Nanobody variants against a DUF493 domain-containing protein

The target was a DUF493 domain-containing protein from Sphingobacteriaceae.

Target sequence: MSELNNNINIEDIQDGDNNKDFYTNFREKLIAVEKFPSLYKFKFIVKADLEKIAQVKQVFTHASTKYAEKESSGGKYKSITVETFVNNADEVIDYYKEVSKIESVIML

Starting nanobody (VHH) sequence, numbered sequentially along the chain: QLQLVESGGGLVQAGGSMRLSCAASRNIEFKLMGWHRQAPGKQRELVAKIALDGFKLADSVKGRFTISRDNTKNTVYLQMNSLKVEDTAVYYCAADDFEEERYYWGQGTQVTVSS

Predicted complex (target, then binder):
């Protein structure tokens, strides 16, 4: 039997409802936990697609930026870990917002 | 391995409110979490899902339901307001683990809305 329309999947969240309250709450959490300025690690999940990986990498232009990539157990997805220097929580949020413009990327 | 246990269901009058909880046995931080429901004689349908960067609700519940998550408690919540008789269903928690490529379901919790 083919996969049901009701399954949760990556593409459905991309056009989600307004999440303005999410970033406000996330900013407060970052400030409470992180000491800025610092090297911050982002983790993104994409379908295994070289174009999507390249699009994510284009968001991060700071010279400190380093990447690590891993395939999922069945090869269907790739995770990309990005470590880069950030001055404050707002820069972290701005990076998340820029990556969110890329279709079919899940931010973890 | 991941176990999902729903709670909070029961009987409620139309117009009332109810909050469902889904406790996960392991870290949900890197998973797409959600709620589905299945009414008698109908197909299971997506109600809500949530990830780090946002959430999405089924059209039939927009304005009435809210989904949230607390990663420190490994718990996802579904706040249901202005309940209608047609919201009567078994509600299932679900998790999509992209790294393991596995999909997990809870056993469900019954919600019954009486008029």
């Amino acid at each position: 039997m083919s996969e049901l329309n009701n399954n949760i999947n990556i593409e459905d969240i991309q056009d989600g409802d307004n999440n303005k309250d999410f970033y406000t709450n996330f900013r407060e959490k970052l400030i409470a936990v992180e000491k800025f300025p610092s090297l911050y690690k982002f983790k993104f999940i994409v379908k295994a697609d070289l174009e999507k990986i390249a699009q994510v990498k284009q968001v991060f232009t700071h010279a400190s930026t380093k990447y690590a990539e891993k395939e999922s157990s069945g090869g269907k997805y790739k995770s990309i870990t990005v470590e880069t220097f950030v001055n404050n929580a707002d820069e972290v949020i701005d990076y998340y917002k820029e990556v969110s413009k890329i279709e079919s990327v899940i931010m973890l | 391995q991941l176990q999902l246990v729903e709670s909070g269901g029961g009987l409620v009058q139309a117009g009332g409110s109810m909050r469902l909880s889904c406790a996960a046995s392991r870290n949900i931080e890197f998973k797409l979490m959600g709620w589905h429901r299945q009414a008698p004689g109908k197909q299971r349908e997506l109600v809500a899902k949530i990830a780090l960067d946002g959430f999405k609700l089924a059209d039939s519940v927009k304005g009435r339901f809210t989904i949230s998550r607390d990663n420190t408690k490994n718990t996802v919540y579904l706040q249901m307001n202005s309940l209608k008789v047609e919201d009567t269903a078994v509600y299932y928690c679900a998790a999509d683990d992209f790294e393991e490529e596995r999909y997990y379901w809870g056993q469900g919790t019954q919600v019954t809305v009486s008029s």

All structures and binding effects described here were predicted computationally, and none was measured.

(1) Gly54→Ser, in CDR2 of the binder, had a negative predicted effect relative to the starting design, which served as the first reference. Gly54 had only grazed target Ile13, and the mutant could not be placed on the target with confidence. The loop may have needed the small size or backbone freedom of glycine, although no reliable structure was available to show this. Gly54 was retained.

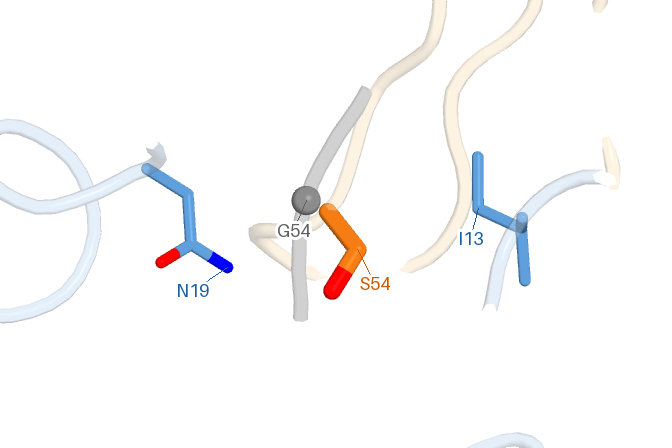
Gly54→Ser laid onto the reference pose near target Ile13 and Asn19, with the old residue in gray, the new one in orange and target residues in blue. These views use one predicted model apiece and draw its polar contacts as dashes; some don't hold up in repeat predictions, and the text doesn't count them.

(2) Lys49→Tyr, also in CDR2, left predicted affinity about the same. Lys49 had rested against target Ile8. The tyrosine kept that contact, packed against target Asp12 and Ile13, and hydrogen-bonded to the backbone of both. Binder Leu52 also gained a main-chain hydrogen bond with target Met107. These additional contacts brought no clear advantage, and the edit was not carried forward.

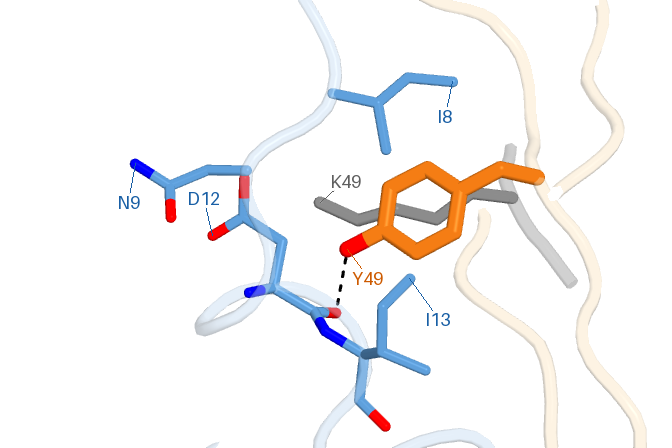
Lys49→Tyr with target Ile8, Asn9, Asp12 and Ile13.

(3) The CDR1 mutant Gly34→Glu came out level with the reference in the prediction. Neither residue made a consistent contact with the target, although the pose of the binder shifted. The added carboxylate apparently found no partner across the interface, and Gly34 was kept.

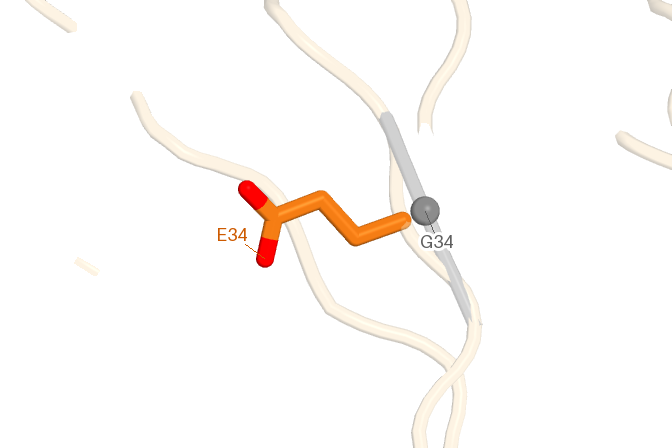
Gly34→Glu, with the earlier binder laid onto the new pose and no target residue near enough to be drawn.

(4) Predicted affinity fell with Asp96→Arg, in CDR3. Asp96 had no persistent target contact in the reference, and the mutant gave no reliable pose, so contacts did not explain the loss. Replacing a short acidic side chain with a long basic one may have disturbed the conformation of the loop. The edit was discarded.

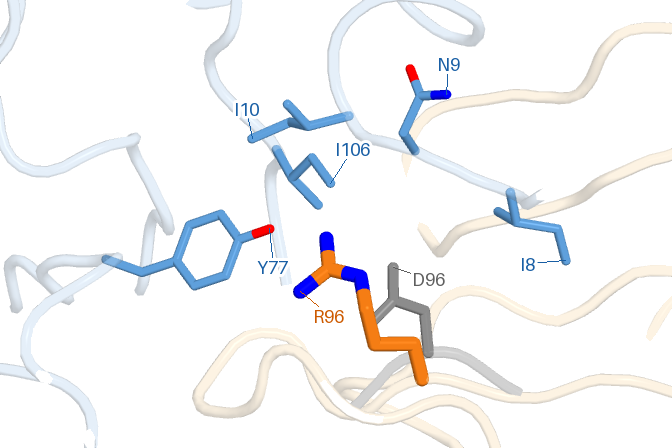
Asp96→Arg laid onto the reference pose, with target Ile8, Asn9, Ile10, Tyr77 and Ile106.

(5) Phe30→Met, in CDR1, was neutral in the prediction. Phe30 had packed against target Lys43 and Leu108, and methionine lay against the same residues. A flexible nonpolar chain could therefore stand in for the ring, suggesting that aromatic character was not essential here. The starting design remained the reference.

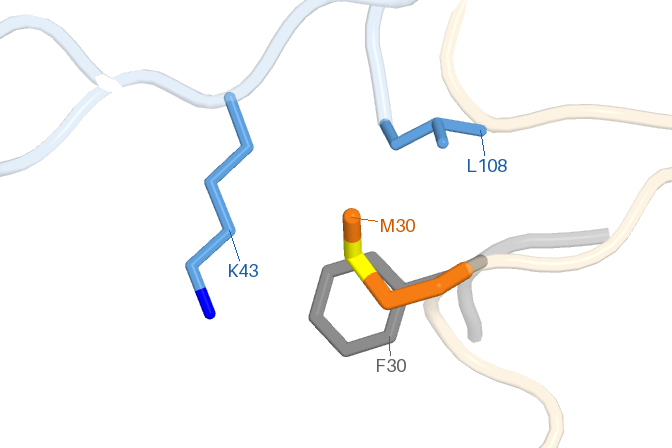
Phe30→Met beside target Lys43 and Leu108.

(6) Tyr103→Arg, in CDR3, produced a large predicted gain. Tyr103 had made only marginal contact with target Asn6. Arg103 packed against that residue, hydrogen-bonded to the backbone of target Asn5 and formed a salt bridge with target Asp12. Its long, positively charged side chain probably suited this polar, acidic loop better than a phenol ring did. The pose also shifted: binder Leu52 gained a main-chain hydrogen bond with target Met107, binder Phe55 met target Asn19, and target Ile8 lost contact with binder Lys49 while gaining contact with binder Asp96. Some of the benefit may have come from this rearrangement. The mutant became the reference.

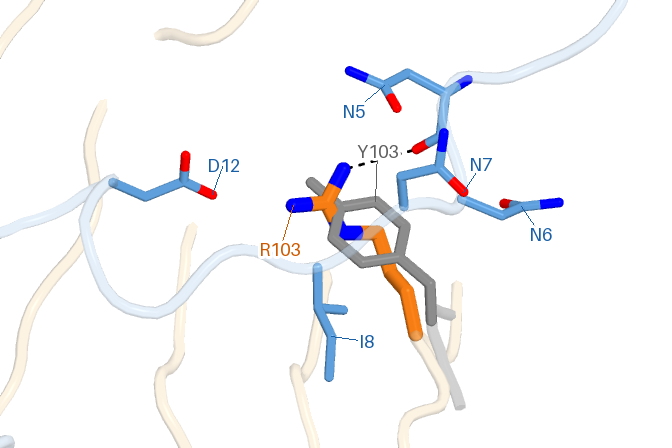
Tyr103→Arg with target Asn5, Asn6, Asn7, Ile8 and Asp12.

(7) Phe30→Tyr made the new reference a much poorer predicted binder. The phenylalanine in CDR1 had still lain against target Lys43 and Leu108, whereas no dependable binding geometry was obtained for the mutant. A hydroxyl at the tip of a rigid ring may have been harder to accommodate than the flexible methionine tested earlier, but the cause remained uncertain. The edit was rejected.

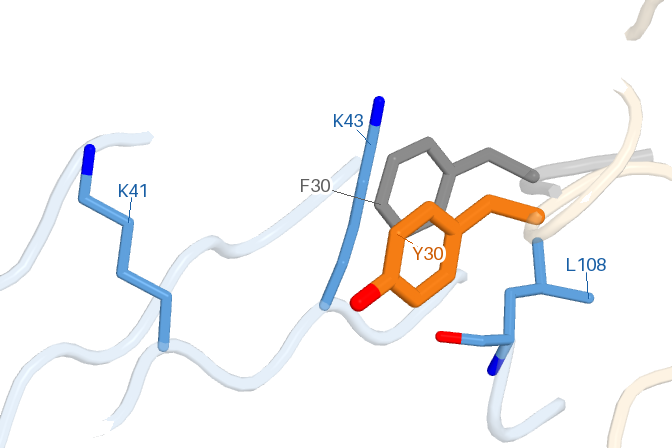
Phe30→Tyr laid onto the reference pose, with target Lys41, Lys43 and Leu108.

(8) Asp96→Gly came out far behind in the prediction. In the reference, this CDR3 aspartate packed against target Ile8 and sat close to the like charge of target Asp12. Removing it might have relieved repulsion, yet the mutant could not be positioned reliably. Together with the arginine result, this suggested that Asp96 helped to maintain the shape of CDR3, which glycine could have loosened. Asp96 stayed.

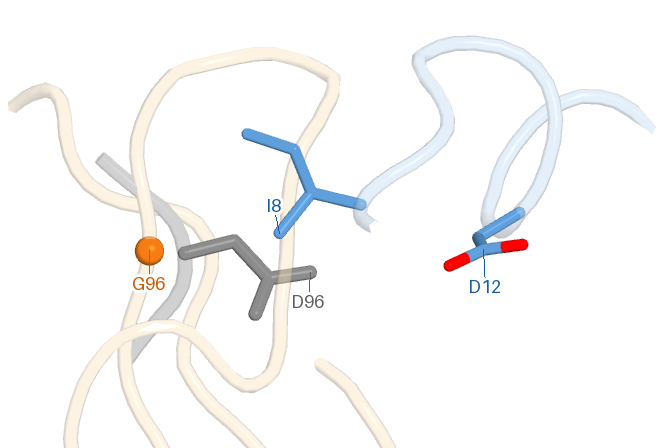
Asp96→Gly laid onto the reference pose, with target Ile8 and Asp12.

(9) With Leu52→Trp, in CDR2, predicted affinity was essentially unchanged. Leu52 had contacted target Phe22, Tyr96, Met107 and Leu108 and shared a main-chain hydrogen bond with Met107. Tryptophan reached target Phe26 but gave up Leu108 and the hydrogen bond. Contacts of binder Phe55 with target Asn19 and of binder Lys56 with target Gly16 also disappeared. The larger ring seemed to exchange one set of interactions for another, and Leu52 was retained.

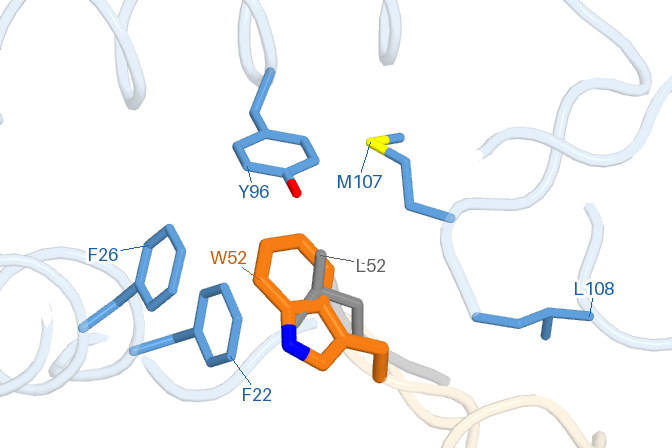
Leu52→Trp among target Phe22, Phe26, Tyr96, Met107 and Leu108.

(10) Predicted affinity rose with the neighboring CDR2 edit, Asp53→Ile. Asp53 had lain against target Phe22 and Met107. Isoleucine kept those contacts, extended to target Tyr23, Phe26 and Tyr96, and formed a main-chain hydrogen bond with Met107. This largely aromatic patch on the target's helices probably favored a nonpolar side chain over a carboxylate, which is costly to remove from water. Elsewhere, binder Lys49 switched its salt bridge from target Asp12 to Glu11, binder Lys49 and Lys56 met target Ile13, and binder Leu52 lost contact with target Phe22. The edit joined Arg103 in the reference.

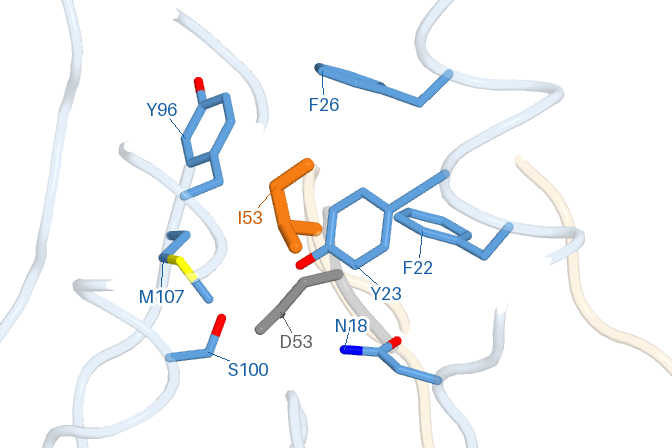
Asp53→Ile with target residues including Phe22, Tyr23, Phe26, Tyr96 and Met107.

(11) Lys49→Trp gave neither a predicted gain nor a loss. The CDR2 lysine had paired with target Glu11 and packed against target Ile13, whereas tryptophan only brushed target Asn9. Binder Phe98 also lost contact with target Asn9, as did binder Arg103 with target Ile8. That so much could be given up suggested that the Lys49 salt bridge contributed little overall. The reference was unchanged.

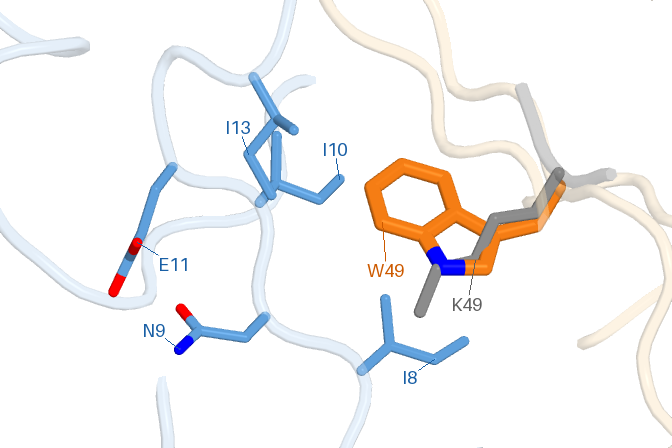
Lys49→Trp beside target Ile8, Asn9, Ile10, Glu11 and Ile13.

(12) The predicted effect of Phe30→Asp, in CDR1, was positive. Whereas phenylalanine had packed against target Lys43 and Leu108, aspartate scarcely reached either. Binder Lys56 also lost its contact with target Ile13, and binder Glu99 its hydrogen bond to target Ser79, so the contacts did not account for the gain. A small acidic residue may have eased crowding or complemented the charge of Lys43, although no salt bridge was seen from Asp30. Either explanation would fit the neutral result with methionine and the loss with tyrosine. Asp30 was carried forward with Ile53 and Arg103.

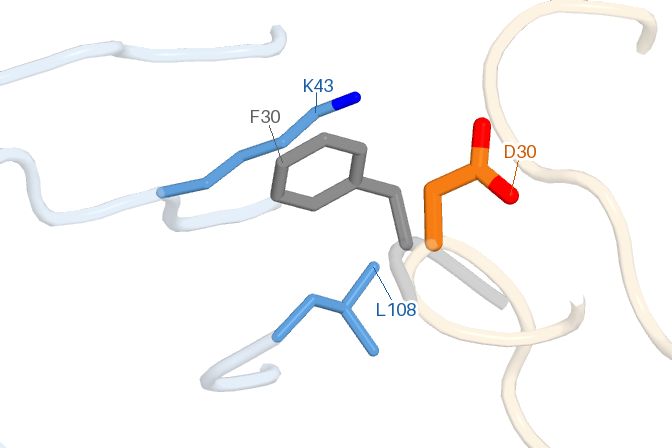
Phe30→Asp beside target Lys43 and Leu108.

(13) Ile53→Trp was about as good a predicted binder as the updated reference. Tryptophan preserved the isoleucine's contacts with the aromatic patch and its main-chain hydrogen bond with target Met107, and also reached target Ile93 and Lys97. Binder Phe55 and Lys56 met target Phe22 and Asp15, respectively, and binder Glu99 regained its bond to target Ser79. The patch thus accommodated a larger CDR2 side chain without evident benefit, and Ile53 was kept.

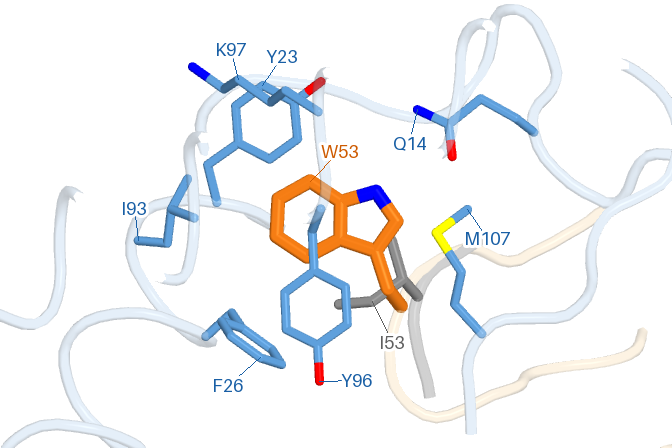
Ile53→Trp with target residues including Tyr23, Phe26, Ile93, Tyr96, Lys97 and Met107.

(14) Leu57→Lys, in CDR2, had no appreciable predicted effect. Neither side chain engaged the target consistently, so the added charge apparently went unused. Elsewhere, binder Arg103 gained a main-chain hydrogen bond with target Asn6 and binder Trp105 bonded to the backbone of target Asn5, while binder Phe98 lost contact with target Asn9. The edit was not adopted.

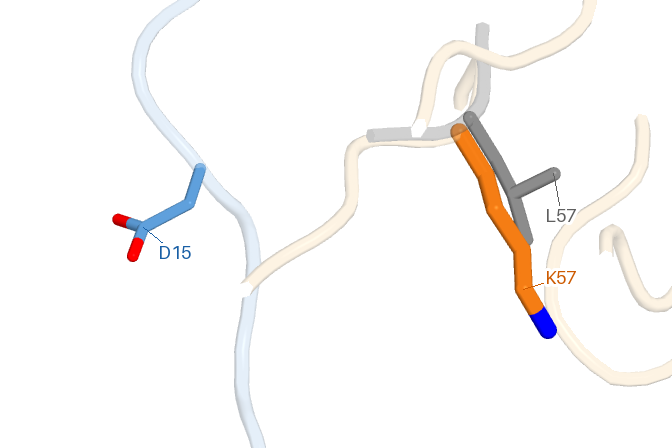
Leu57→Lys shown with target Asp15.

(15) Predicted affinity held steady with Phe98→Tyr, in CDR3. Phe98 had been surrounded by target Ile8, Asn9, Ile10, Ile45, Tyr77 and Ile106. Tyrosine replaced the packing against Asn9 with a hydrogen bond to its backbone and kept the rest, while binder Leu52 gained contact with target Tyr96. The ring common to both residues probably supplied most of the interaction with this mainly hydrophobic site. Phe98 remained in place.

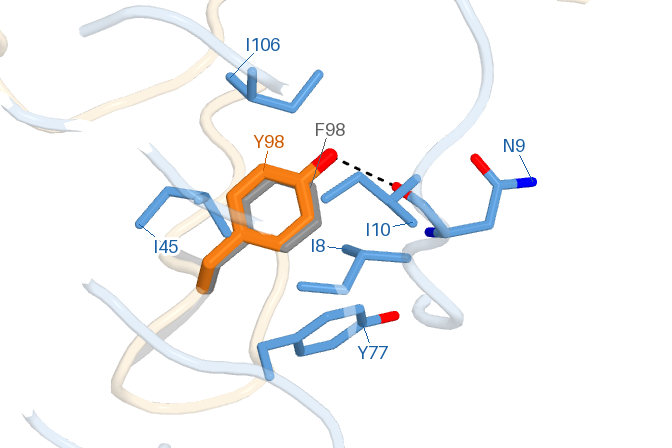
Phe98→Tyr among target Ile8, Asn9, Ile10, Ile45, Tyr77 and Ile106.

(16) Ile53→Leu caused a large predicted loss. Leucine still contacted target Tyr23, Phe26, Tyr96 and Met107, and binder Leu52 gained contact with Tyr96. However, position 53 lost both its packing against target Phe22 and its main-chain hydrogen bond with Met107. Moving the side-chain branch one carbon outward may have altered how CDR2 sat on the patch. The hydrogen bond was present with isoleucine and tryptophan but absent with aspartate and leucine, suggesting that backbone placement mattered as well as hydrophobicity. The edit was rejected.

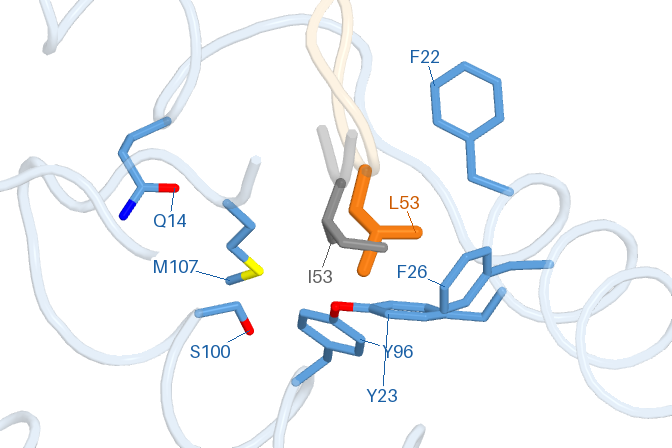
Ile53→Leu with target residues including Phe22, Tyr23, Phe26, Tyr96 and Met107.

(17) Lys49→Asn came out roughly even with the reference in the prediction. The shorter, neutral CDR2 side chain lost the salt bridge to target Glu11 and the packing against target Ile13, and made no lasting contact of its own. Binder Phe98 also lost contact with target Asn9. As with tyrosine and tryptophan, the result implied that little depended on the side chain at position 49. Lys49 was retained.

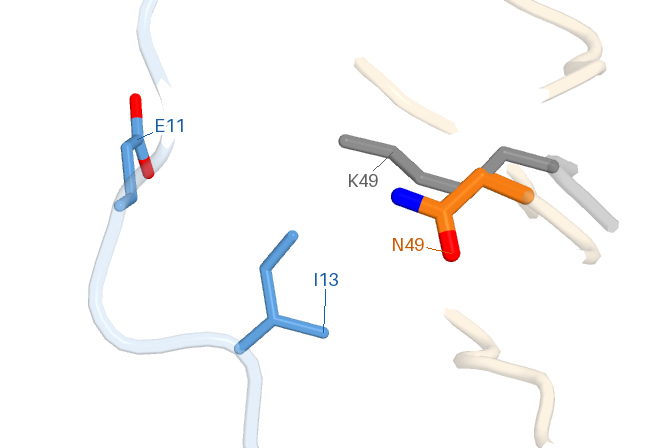
Lys49→Asn shown with target Glu11 and Ile13.

The best design in the series was Phe30→Asp + Asp53→Ile + Tyr103→Arg. It was a far better predicted binder than the starting design, and its interface was modelled with confidence.

Final nanobody sequence: QLQLVESGGGLVQAGGSMRLSCAASRNIEDKLMGWHRQAPGKQRELVAKIALIGFKLADSVKGRFTISRDNTKNTVYLQMNSLKVEDTAVYYCAADDFEEERRYWGQGTQVTVSS

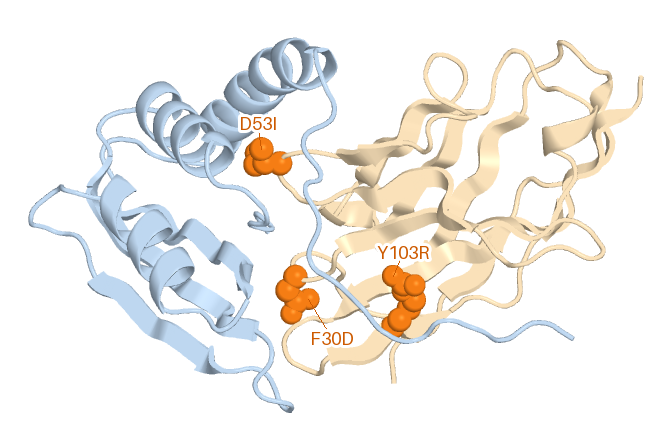
The whole final complex, with the target in pale blue, the binder in pale orange and the side chains of Phe30→Asp + Asp53→Ile + Tyr103→Arg as orange spheres.

Overall, the predictions favored an interface carried by CDR2 and CDR3. In CDR2, position 53 called for a hydrophobic residue, isoleucine or tryptophan, that covered target Phe22, Tyr23, Phe26 and Tyr96 while keeping the main-chain bond with target Met107. Leucine or tryptophan served at binder position 52. In CDR3, arginine was strongly preferred to tyrosine at position 103, beside the target's N-terminal loop. In the final model it packed against target Asn6 and Ile8 without the earlier salt bridge, so its value may not have rested on that ion pair. An aromatic ring at binder position 98 occupied the site around target Ile45, Tyr77 and Ile106.

An acidic stretch of CDR3 supplied polar contacts, although no edit tested it. Binder Glu99 formed salt bridges with target Lys43 and Lys70, and binder Glu99, Glu100 and Glu101 hydrogen-bonded to the target loop from Ser72 to Lys76. In CDR1, the small, acidic aspartate was the best residue tried at position 30. Edits at binder positions 34, 49 and 57 made little difference, even when they added contacts. The predictions favored keeping binder Gly54 and Asp96, possibly for loop shape, and avoiding tyrosine at position 30 and aspartate or leucine at position 53.